Designing a minibinder against a Streptomyces capoamus glycosyl transferase

This site asks a small protein to cover scattered nonpolar patches while accommodating the charged side chains and exposed backbone between them. The target is a glycosyl transferase from Streptomyces capoamus, possibly one domain of it, and the binder has 86 residues in four helices. Every structure and outcome here is a computed prediction, with nothing measured at the bench.

Target sequence: MTRMAATASPRPAHIAVLNIPAHGHVNPTLGIVAELVRRGHRVSYAVPEEFGPQVRAVGAALVPYGTTLPASDRVGDWPSDDPVAMMRLALRAAVSVLPGQLRAFDADPPDLVLHDFGALTGRLLAHRLKVWCVCLSTTHVSPATPEEREQRQHLFEELFLDDPRWQEYRHGFRKLLDEAGITLSVDDYTGRPERCLVPIPRFFQLHGERADERYAFTGPCLGERSHQGQ

Starting binder: FFFLFFFYFFFDIDPLSLLLSSLYRLYLSLSDRINGNGGVKRMIDNNVEQVDKYPADFLSGDREERFEQSQRRYHRLVNGDDDDDR

Computed backbone of the complex, before any changes:
Amino acid sequence: MTRMAATASPRPAHIAVLNIPAHGHVNPTLGIVAELVRRGHRVSYAVPEEFGPQVRAVGAALVPYGTTLPASDRVGDWPSDDPVAMMRLALRAAVSVLPGQLRAFDADPPDLVLHDFGALTGRLLAHRLKVWCVCLSTTHVSPATPEEREQRQHLFEELFLDDPRWQEYRHGFRKLLDEAGITLSVDDYTGRPERCLVPIPRFFQLHGERADERYAFTGPCLGERSHQGQ
Amino acid sequence: FFFLFFFYFFFDIDPLSLLLSSLYRLYLSLSDRINGNGGVKRMIDNNVEQVDKYPADFLSGDREERFEQSQRRYHRLVNGDDDDDR
């Protein structure tokens, strides 16, 4: 019996949406947020001020933060071919914005946190507030076996064995989680979400049959209808 | 897809899956613009339906008890049976 889930929102909720300041991550969420607001939910959207107009245009309230990330339109300032630099950048941004986000959401608690997979504070905030945490992945997930994960882990460790930035990143992330009382490993915190929306069809996901109940594949199947009009 | 290695290393997302996701998103957007088939709207509705049911779940019970139950369920799925060696 799914009538309540399928009807117009019977109980309005406060939803916190957390994102990183990149148009490629923010833009796909705006339609989703607009529809949540149309259904009666109140949405607080945490991104830097530069995205304020887009956020307000879909009916959400901006929760602005300052960021240590490069400007979204300065593509050359992003270390896109240096994975360790990207990880360090993401961690620094999370550490920088967390105190303000805690203050804002302690003062106006959400019922649910919906966060981009790159918005590292999202799961931490949900744990501190004891609310559900939903990750929105703008790409595929990887339901790898333990053996496949171990093999990948060894490759990463070998690639960065002598990079002191890698060790600094791992220790800094562990410190962040320890201070928040989170016992998850760093790898589980970032790679094994509690609930994840994946906007592709399940058959598009390599090994999609392995994805357990934490994952919902929300992408429609369109290819079979493309020859209409012949 | 600009952050290919970032996704692979940070979120345990393999490169073939990233390519397929990029192709799907391109196809969805392009097909909707050219054919008007409503694919983008259907994707939005599907995500909203998933998100919309979480508030109903939480508001129907003791928030802290349901949060702790969700954490126990998560750990059963990840640590004891699926995530550890062997």
């Amino acid at each position: 019996m799914t009538r309540m889930a399928a009807t117009a929102s019977p109980r309005p909720a406060h939803i916190a949406v957390l994102n990183i300041p990149a148009h490629g991550h923010v833009n796909p969420t705006l339609g989703i947020v607009a529809e949540l607001v149309r259904r009666g939910h109140r949405v607080s959207y945490a991104v830097p001020e530069e995205f304020g107009p887009q956020v307000r245009a879909v009916g959400a309230a901006l929760v602005p933060y300052g960021t240590t990330l490069p400007a979204s339109d300065r593509v050359g300032d992003w270390p896109s071919d240096d994975p360790v630099a990207m990880m360090r950048l993401a961690l620094r941004a999370a550490v920088s914005v967390l105190p303000g986000q805690l203050r804002a959401f302690d003062a106006d608690p959400p019922d649910l946190v919906l966060h981009d997979f790159g918005a590292l504070t999202g799961r931490l905030l949900a744990h501190r507030l004891k609310v559900w945490c939903v990750c929105l992945s703008t790409t595929h997930v990887s339901p790898a076996t333990p053996e496949e994960r171990e093999q990948r882990q060894h490759l990463f460790e070998e690639l960065f064995l002598d990079d002191p930035r890698w060790q600094e990143y791992r220790h800094g992330f562990r410190k962040l989680l320890d201070e928040a009382g989170i016992t998850l490993s760093v790898d589980d915190y970032t790679g094994r979400p509690e609930r994840c929306l994946v906007p592709i069809p399940r058959f598009f996901q390599l090994h999609g049959e392995r994805a357990d109940e934490r994952y919902a594949f929300t992408g429609p199947c369109l290819g079979e209808r493309s020859h209409q009009g012949q | 897809f600009f952050f290919l290695f970032f996704f692979y290393f940070f979120f345990d997302i393999d490169p073939l899956s990233l390519l397929l996701s990029s192709l799907y998103r391109l196809y969805l957007s392009l097909s909707d613009r050219i054919n008007g088939n409503g694919g983008v709207k259907r994707m939005i509705d599907n995500n909203v339906e998933q998100v919309d049911k979480y508030p109903a779940d939480f508001l129907s019970g003791d928030r802290e008890e349901r949060f702790e139950q969700s954490q126990r369920r998560y750990h059963r799925l990840v640590n004891g049976d699926d995530d550890d060696d062997r």

Each variant is compared with the reference, the best design so far. Mutated residues belong to the binder, and the residues they contact belong to the target.

Variant 1. Tyrosine 27 to methionine and leucine 28 to methionine alter helix 2 where it rests on Leu222, with Leu28 also touching Pro220. In helix 4, arginine 73 to lysine replaces a residue that grazes Glu213. The set is predicted to be harmless, and the reference stays. Both methionines keep the old contacts and Lys73 forms a salt bridge with Glu213, so flexible nonpolar chains seem adequate here.

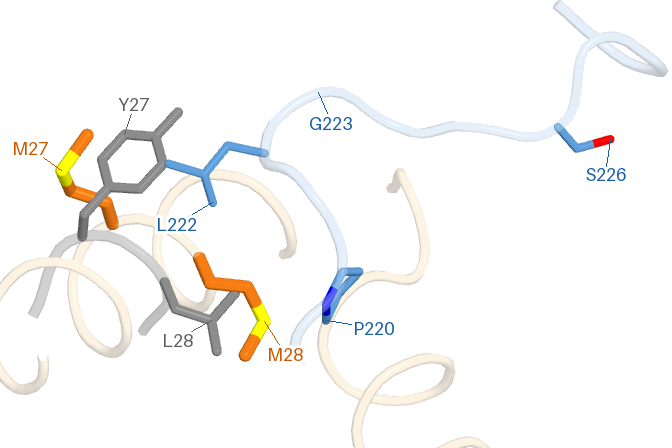
Leucine 28 to methionine and tyrosine 27 to methionine near Pro220 and Leu222, with old side chains gray, new ones orange and target residues blue. The close-ups each come from a single predicted structure, whose polar contacts are dashed; the description keeps to bonds found in a majority of the models.

Variant 2. Serine 21 to tyrosine replaces a helix 2 hydrogen bond partner of His140, and aspartate 57 to leucine changes a helix 3 residue without steady contacts. Tyrosine 74 to phenylalanine removes a helix 4 hydroxyl from a residue bonded to Arg123 and the Arg192 backbone. Computed binding goes down. Phe74 still packs but makes neither bond, a plausible cost. Tyr21 could also contribute, since it bonds to the Thr138 backbone while binder Arg25 loses its own bond there.

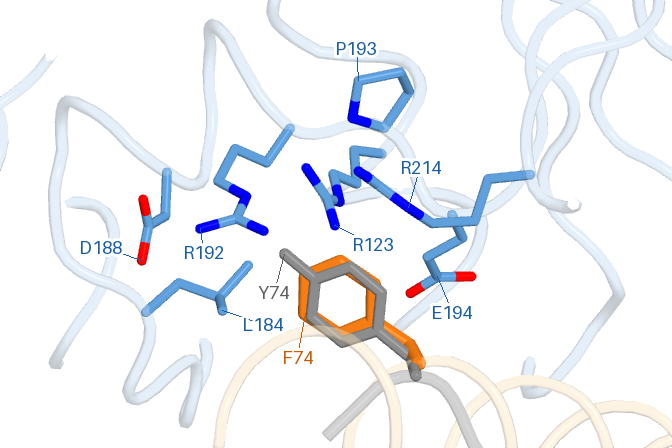
Tyrosine 74 to phenylalanine among Arg123, Arg192, Pro193 and Glu194.

Variant 3. In helix 3, isoleucine 44 to valine shortens a contact with Gly31, Ile32 and Glu35, and tyrosine 54 to phenylalanine alters a ring against Leu112, Trp132, Val134 and Arg195. Arginine 63 to tyrosine replaces helix 4's salt bridge partner for Asp111. The variant is expected to be a weaker binder. Val44 and Phe54 keep their partners, whereas Tyr63 moves to Trp132. The lost charge pair may matter, along with helix 4's reduced contact with Lys130.

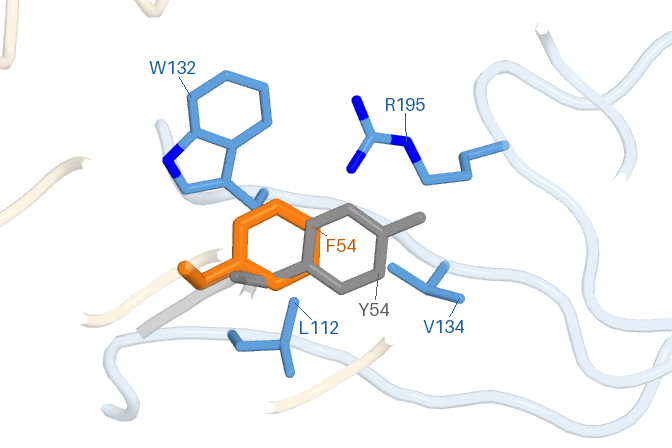
Tyrosine 54 to phenylalanine beside Leu112, Trp132, Val134 and Arg195.

Variant 4. Helix 1 receives phenylalanine 6 to alanine at Met86, tyrosine 8 to arginine at Arg152, and phenylalanine 10 to tyrosine in a pocket of Met87, Leu120, Tyr169, Phe173 and Thr190. The prediction is essentially level, so nothing is adopted. Ala6 still reaches Met86, Arg8 has no steady partner, and Tyr10 hydrogen bonds to Tyr169 but leaves Leu120 and Phe173. The new bond may offset lost packing.

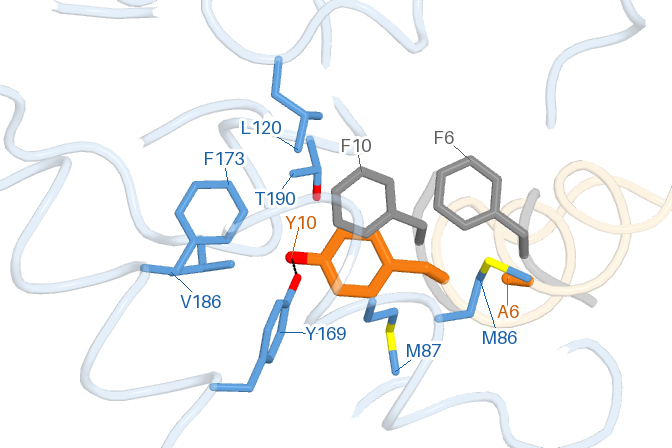
Phenylalanine 10 to tyrosine and phenylalanine 6 to alanine near Met86, Met87 and Tyr169.

Variant 5. Aspartate 45 to glutamate lengthens a helix 3 acid lying near the like-charged Glu35. In helix 4, arginine 66 to serine changes a residue with no steady partner, and leucine 77 to asparagine replaces one lying on Glu213 and Arg214. Together they are predicted to be harmful. Glu45 only brushes Arg39, Asn77 loses contact, and helix 4 lets go of His127 and Lys130. Leucine probably helps by covering the nonpolar stems of its charged partners.

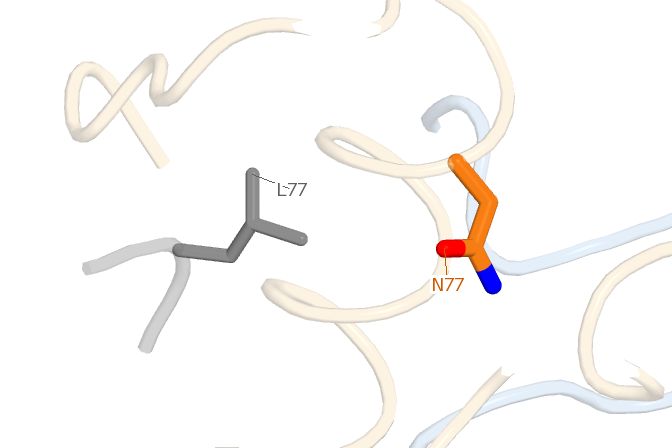
Leucine 77 to asparagine, with the old binder laid onto the new pose and no target residue close enough to draw.

Variant 6. Phenylalanine 10 to methionine changes the occupant of the Met87 pocket, and tyrosine 27 to glutamate puts a charge by Leu222. Tyrosine 74 to histidine shrinks the ring bonded to Arg123 and Arg192. This variant comes out behind in the prediction. Met10 fills much the same pocket and Glu27 still touches Leu222, but His74 retains only packing on Leu184 and Arg192. As in variant 2, losing the tyrosine's hydrogen bonds is a likely cause.

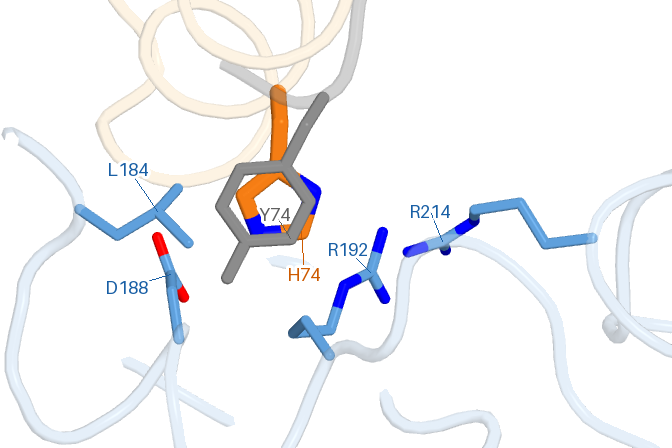
Tyrosine 74 to histidine near Leu184, Arg192 and Arg214, with the old binder laid onto the new pose.

Variant 7. Phenylalanine 2 to glycine removes a helix 1 ring that skims Ser80. In helix 3, arginine 42 to lysine alters a contact with Pro220, and asparagine 47 to aspartate charges a residue that lies on Ile32 and bonds to Thr218. Computed binding drops. Lys42 and Asp47 keep their partners and Gly2 bonds to Ser80 through the backbone, so these contacts explain little. Burying a charge beside Ile32 is one possible cost.

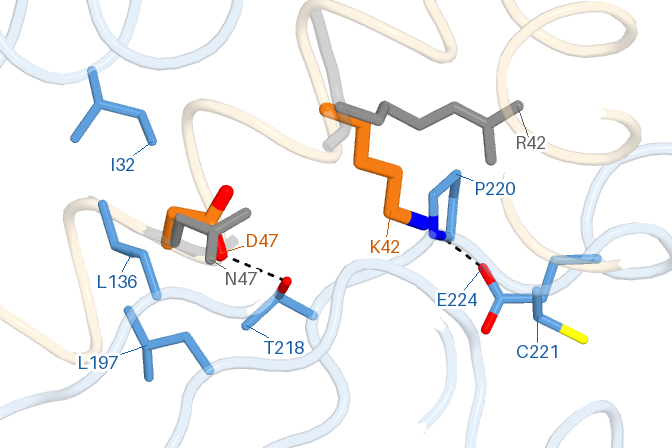
Asparagine 47 to aspartate and arginine 42 to lysine near Ile32, Thr218 and Pro220.

Variant 8. Phenylalanine 11 to methionine replaces a helix 1 ring on Phe117, Gly118 and Thr190. It comes with tyrosine 27 to arginine at Leu222 and isoleucine 44 to valine at Ile32. Predicted binding holds steady, and the reference is unchanged. Arg27 and Val44 keep their contacts while Met11 barely reaches Thr190, suggesting that this ring is dispensable. Binder Glu68 loses its salt bridge to Lys130, as in several weaker variants, so that loss alone is unlikely to explain them.

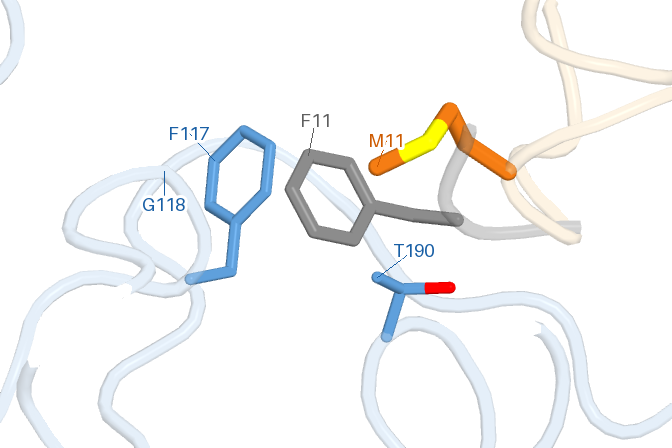
Phenylalanine 11 to methionine beside Phe117, Gly118 and Thr190.

Variant 9. Phenylalanine 2 to methionine, near Ser80, joins valine 51 to leucine, on Leu36 in helix 3, and arginine 66 to valine, which replaces a residue without steady contacts. The combination is predicted to be harmless, though not enough to replace the reference. Met2 finds Trp78, and Leu51 extends to Leu114, Val134 and Leu197. That pocket apparently has room for a larger side chain, without an evident reward.

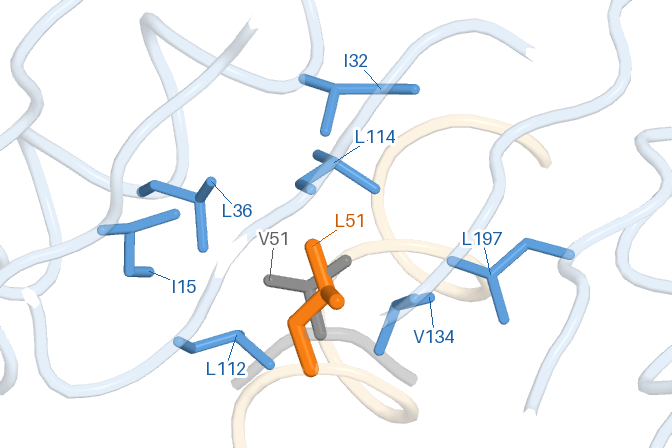
Valine 51 to leucine among Leu36, Leu114, Val134 and Leu197.

Variant 10. Phenylalanine 1 to isoleucine changes the unengaged first residue, and phenylalanine 11 to leucine alters the contact with Phe117. Valine 48 to glycine strips a helix 3 side chain from Ile32, Glu35, Leu36 and Arg39. The variant is expected to be a far weaker binder. The prediction cannot place it reliably, so its contacts are unknown. Since position 11 tolerates methionine, Gly48 is the main suspect: glycine both removes packing and tends to destabilize helices.

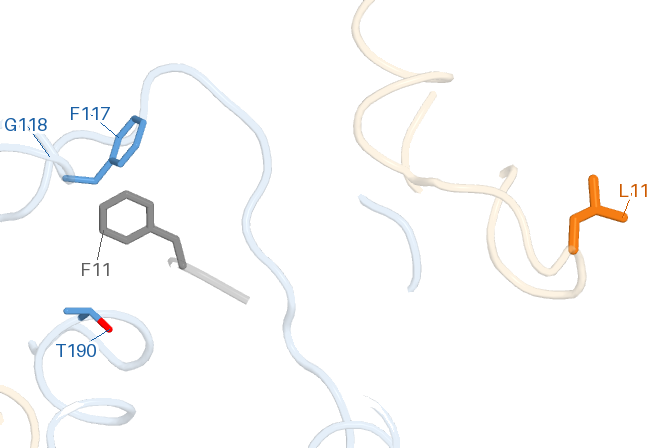
Phenylalanine 11 to leucine near Phe117, Gly118 and Thr190, with the variant laid onto the earlier design's pose.

Variant 11. Phenylalanine 3 to methionine changes helix 1's contact with Ser80 and Met86. In helix 4, glutamate 64 to asparagine shortens a residue on Lys130, and glutamine 71 to methionine replaces a hydrogen bond partner of Glu194. Computed binding hardly moves, leaving the reference in place. Met3 keeps both partners, Asn64 grazes Lys130, and Met71 lies against His127 and Glu194, where packing may compensate for the missing bond.

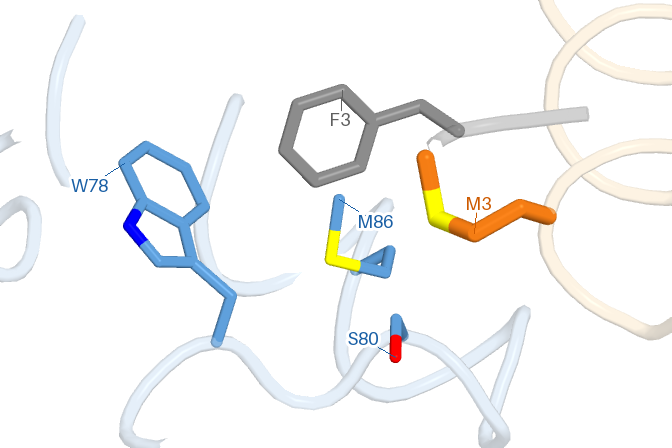
Phenylalanine 3 to methionine near Trp78, Ser80 and Met86.

Variant 12. Phenylalanine 3 to glutamate brings a charge to Met86, and aspartate 45 to serine removes one near Glu35. Tyrosine 24 to phenylalanine alters a helix 2 residue that covers Ile200, Pro201 and Phe204 and bonds to the Pro220 backbone. These mutations are predicted to be harmful. Glu3 leaves Met86, Ser45 barely meets Arg39, and Phe24 keeps most of the packing without the bond. Lost nonpolar contact and an unpartnered target backbone could each contribute.

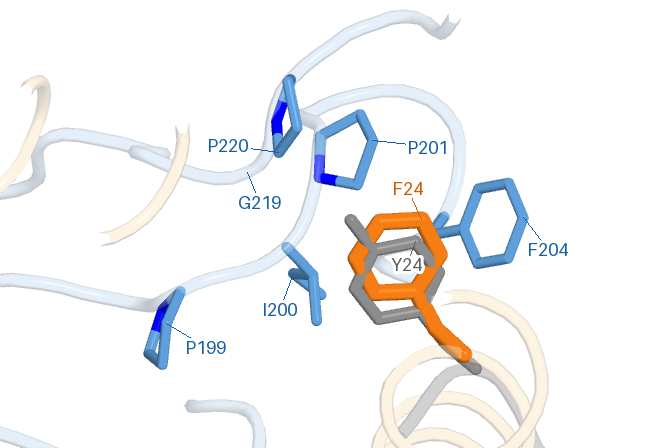
Tyrosine 24 to phenylalanine against Ile200, Pro201, Phe204 and Pro220.

Variant 13. Helix 3 receives asparagine 47 to glutamine at Ile32 and Thr218, proline 55 to leucine at Ala13, and leucine 59 to glutamine, where contact with Arg11 and Asp111 is faint. The variant comes out ahead in the prediction and becomes the reference. Gln47 gives up the Thr218 hydrogen bond but reaches Leu197. Leu55 adds Pro10, Ile15 and Leu112, and Gln59 bonds to the Arg11 backbone. Broader packing and a helix relieved of proline are plausible reasons, though no mutation is isolated.

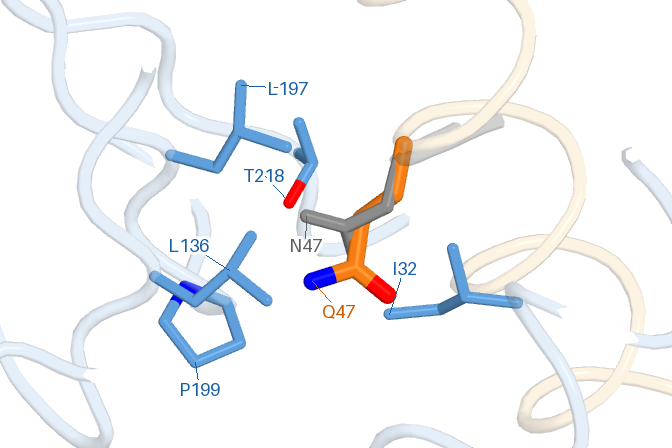
Asparagine 47 to glutamine among Ile32, Leu197 and Thr218.

Variant 14. Aspartate 12 to asparagine neutralizes a loop residue paired with Arg152. Arginine 25 to serine and glutamine 59 to leucine replace residues bonded to the backbones of Thr138 and Arg11, respectively. Computed binding is about the same, and variant 13 remains the reference. Asn12 hydrogen bonds to Arg152 and Gly191, Ser25 has no steady partner, and Leu59 touches Arg11 and Asp111. The lost bonds seem expendable, hinting that variant 13's gain comes from elsewhere than Gln59.

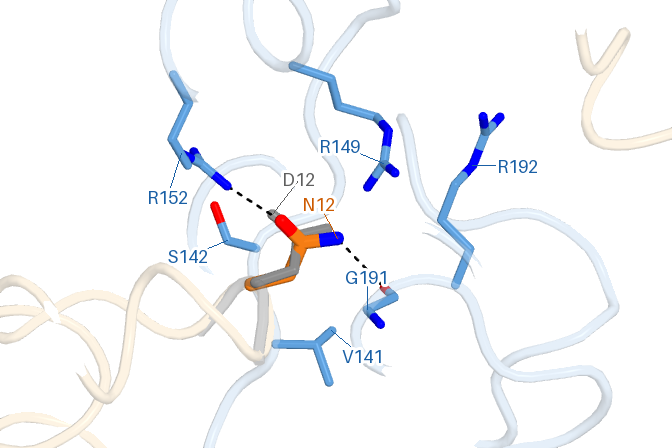
Aspartate 12 to asparagine near Ser142, Arg152 and Gly191.

Variant 15. Phenylalanine 5 to methionine replaces a helix 1 ring on Pro83, Phe156, Leu159 and Phe160. Tyrosine 24 to isoleucine removes the partner of the Pro220 backbone, and alanine 56 to tyrosine enlarges a helix 3 contact with Pro10. The set is predicted to be harmless and is not carried forward. Met5 makes only faint contact, Tyr56 adds Ala8, and Ile24 lies on Thr139, His140 and Ile200. Binder Tyr27 takes over the Pro220 bond, which may explain the contrast with variant 12.

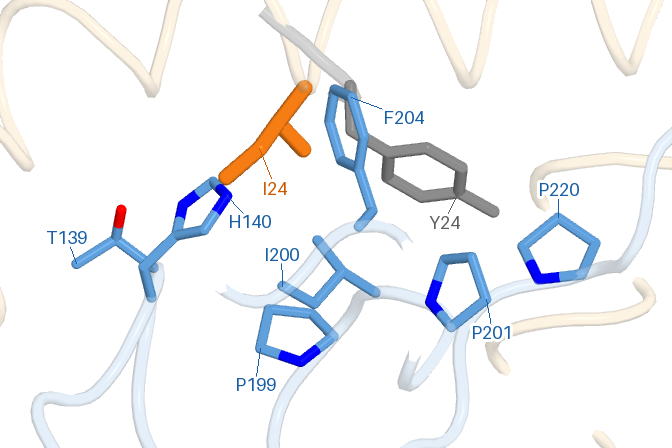
Tyrosine 24 to isoleucine near Thr139, His140, Ile200 and Pro220.

Variant 16. Helix 1 receives phenylalanine 2 to histidine at Asp81 and Pro83, phenylalanine 9 to valine at Arg152 and Phe156, and phenylalanine 10 to methionine at Met87, Tyr169 and Thr190. Computed binding goes up, and this becomes the reference. His2 stays on Asp81, Val9 touches Met87 and Phe156, and Met10 adds Ala90 and Leu120. Less bulk may let the helix seat better. Met10 also appears in the weaker variant 6, so it cannot be credited alone.

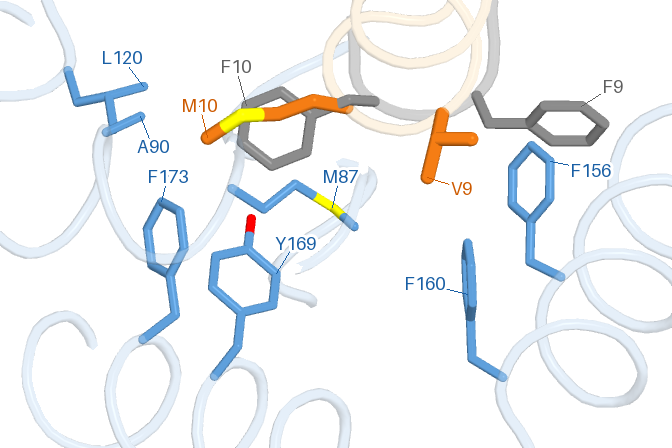
Phenylalanine 10 to methionine and phenylalanine 9 to valine near Met87, Ala90, Leu120 and Phe156.

The best design overall is variant 16, which combines its own mutations with those of variant 13. It is expected to be a far stronger binder than the start, and its interface is predicted with confidence.

Final binder: FHFLFFFYVMFDIDPLSLLLSSLYRLYLSLSDRINGNGGVKRMIDNQVEQVDKYLADFQSGDREERFEQSQRRYHRLVNGDDDDDR

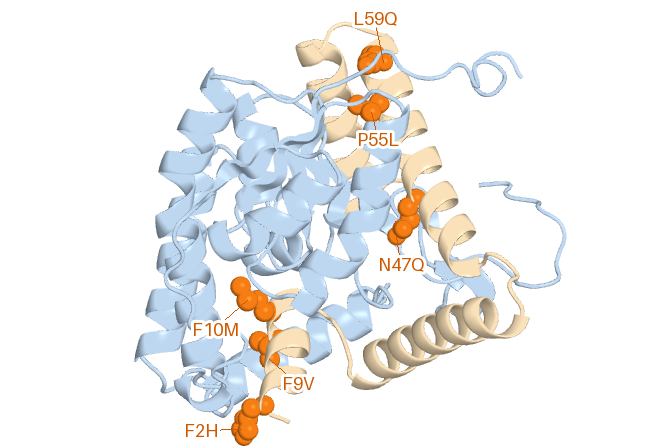
The final complex, with the target pale blue, the binder pale orange and side chains that differ from the start as orange spheres.

The predictions favor a binder that covers this target's nonpolar patches and bonds to its exposed backbone, although every inference rests on grouped mutations. Helix 3 does well with valine at 48 against target Ile32 and Leu36, leucine at 55 against Ile15 and Leu112, and neutral glutamine at 47. Helix 1 suits nonpolar side chains at 3, 9 and 10 against target Met86, Met87 and Phe156, and they need not be aromatic. Helix 2 appears to need a donor for the target's Pro220 backbone, supplied by tyrosine at 24 or 27. In helix 4, the predictions favor tyrosine at 74 for target Arg123 and Arg192, leucine at 77, and arginine at 63. They argue most against glycine at 48 and phenylalanine or histidine at 74, and more tentatively against acids at 3 and 47 or a bulky ring at 21.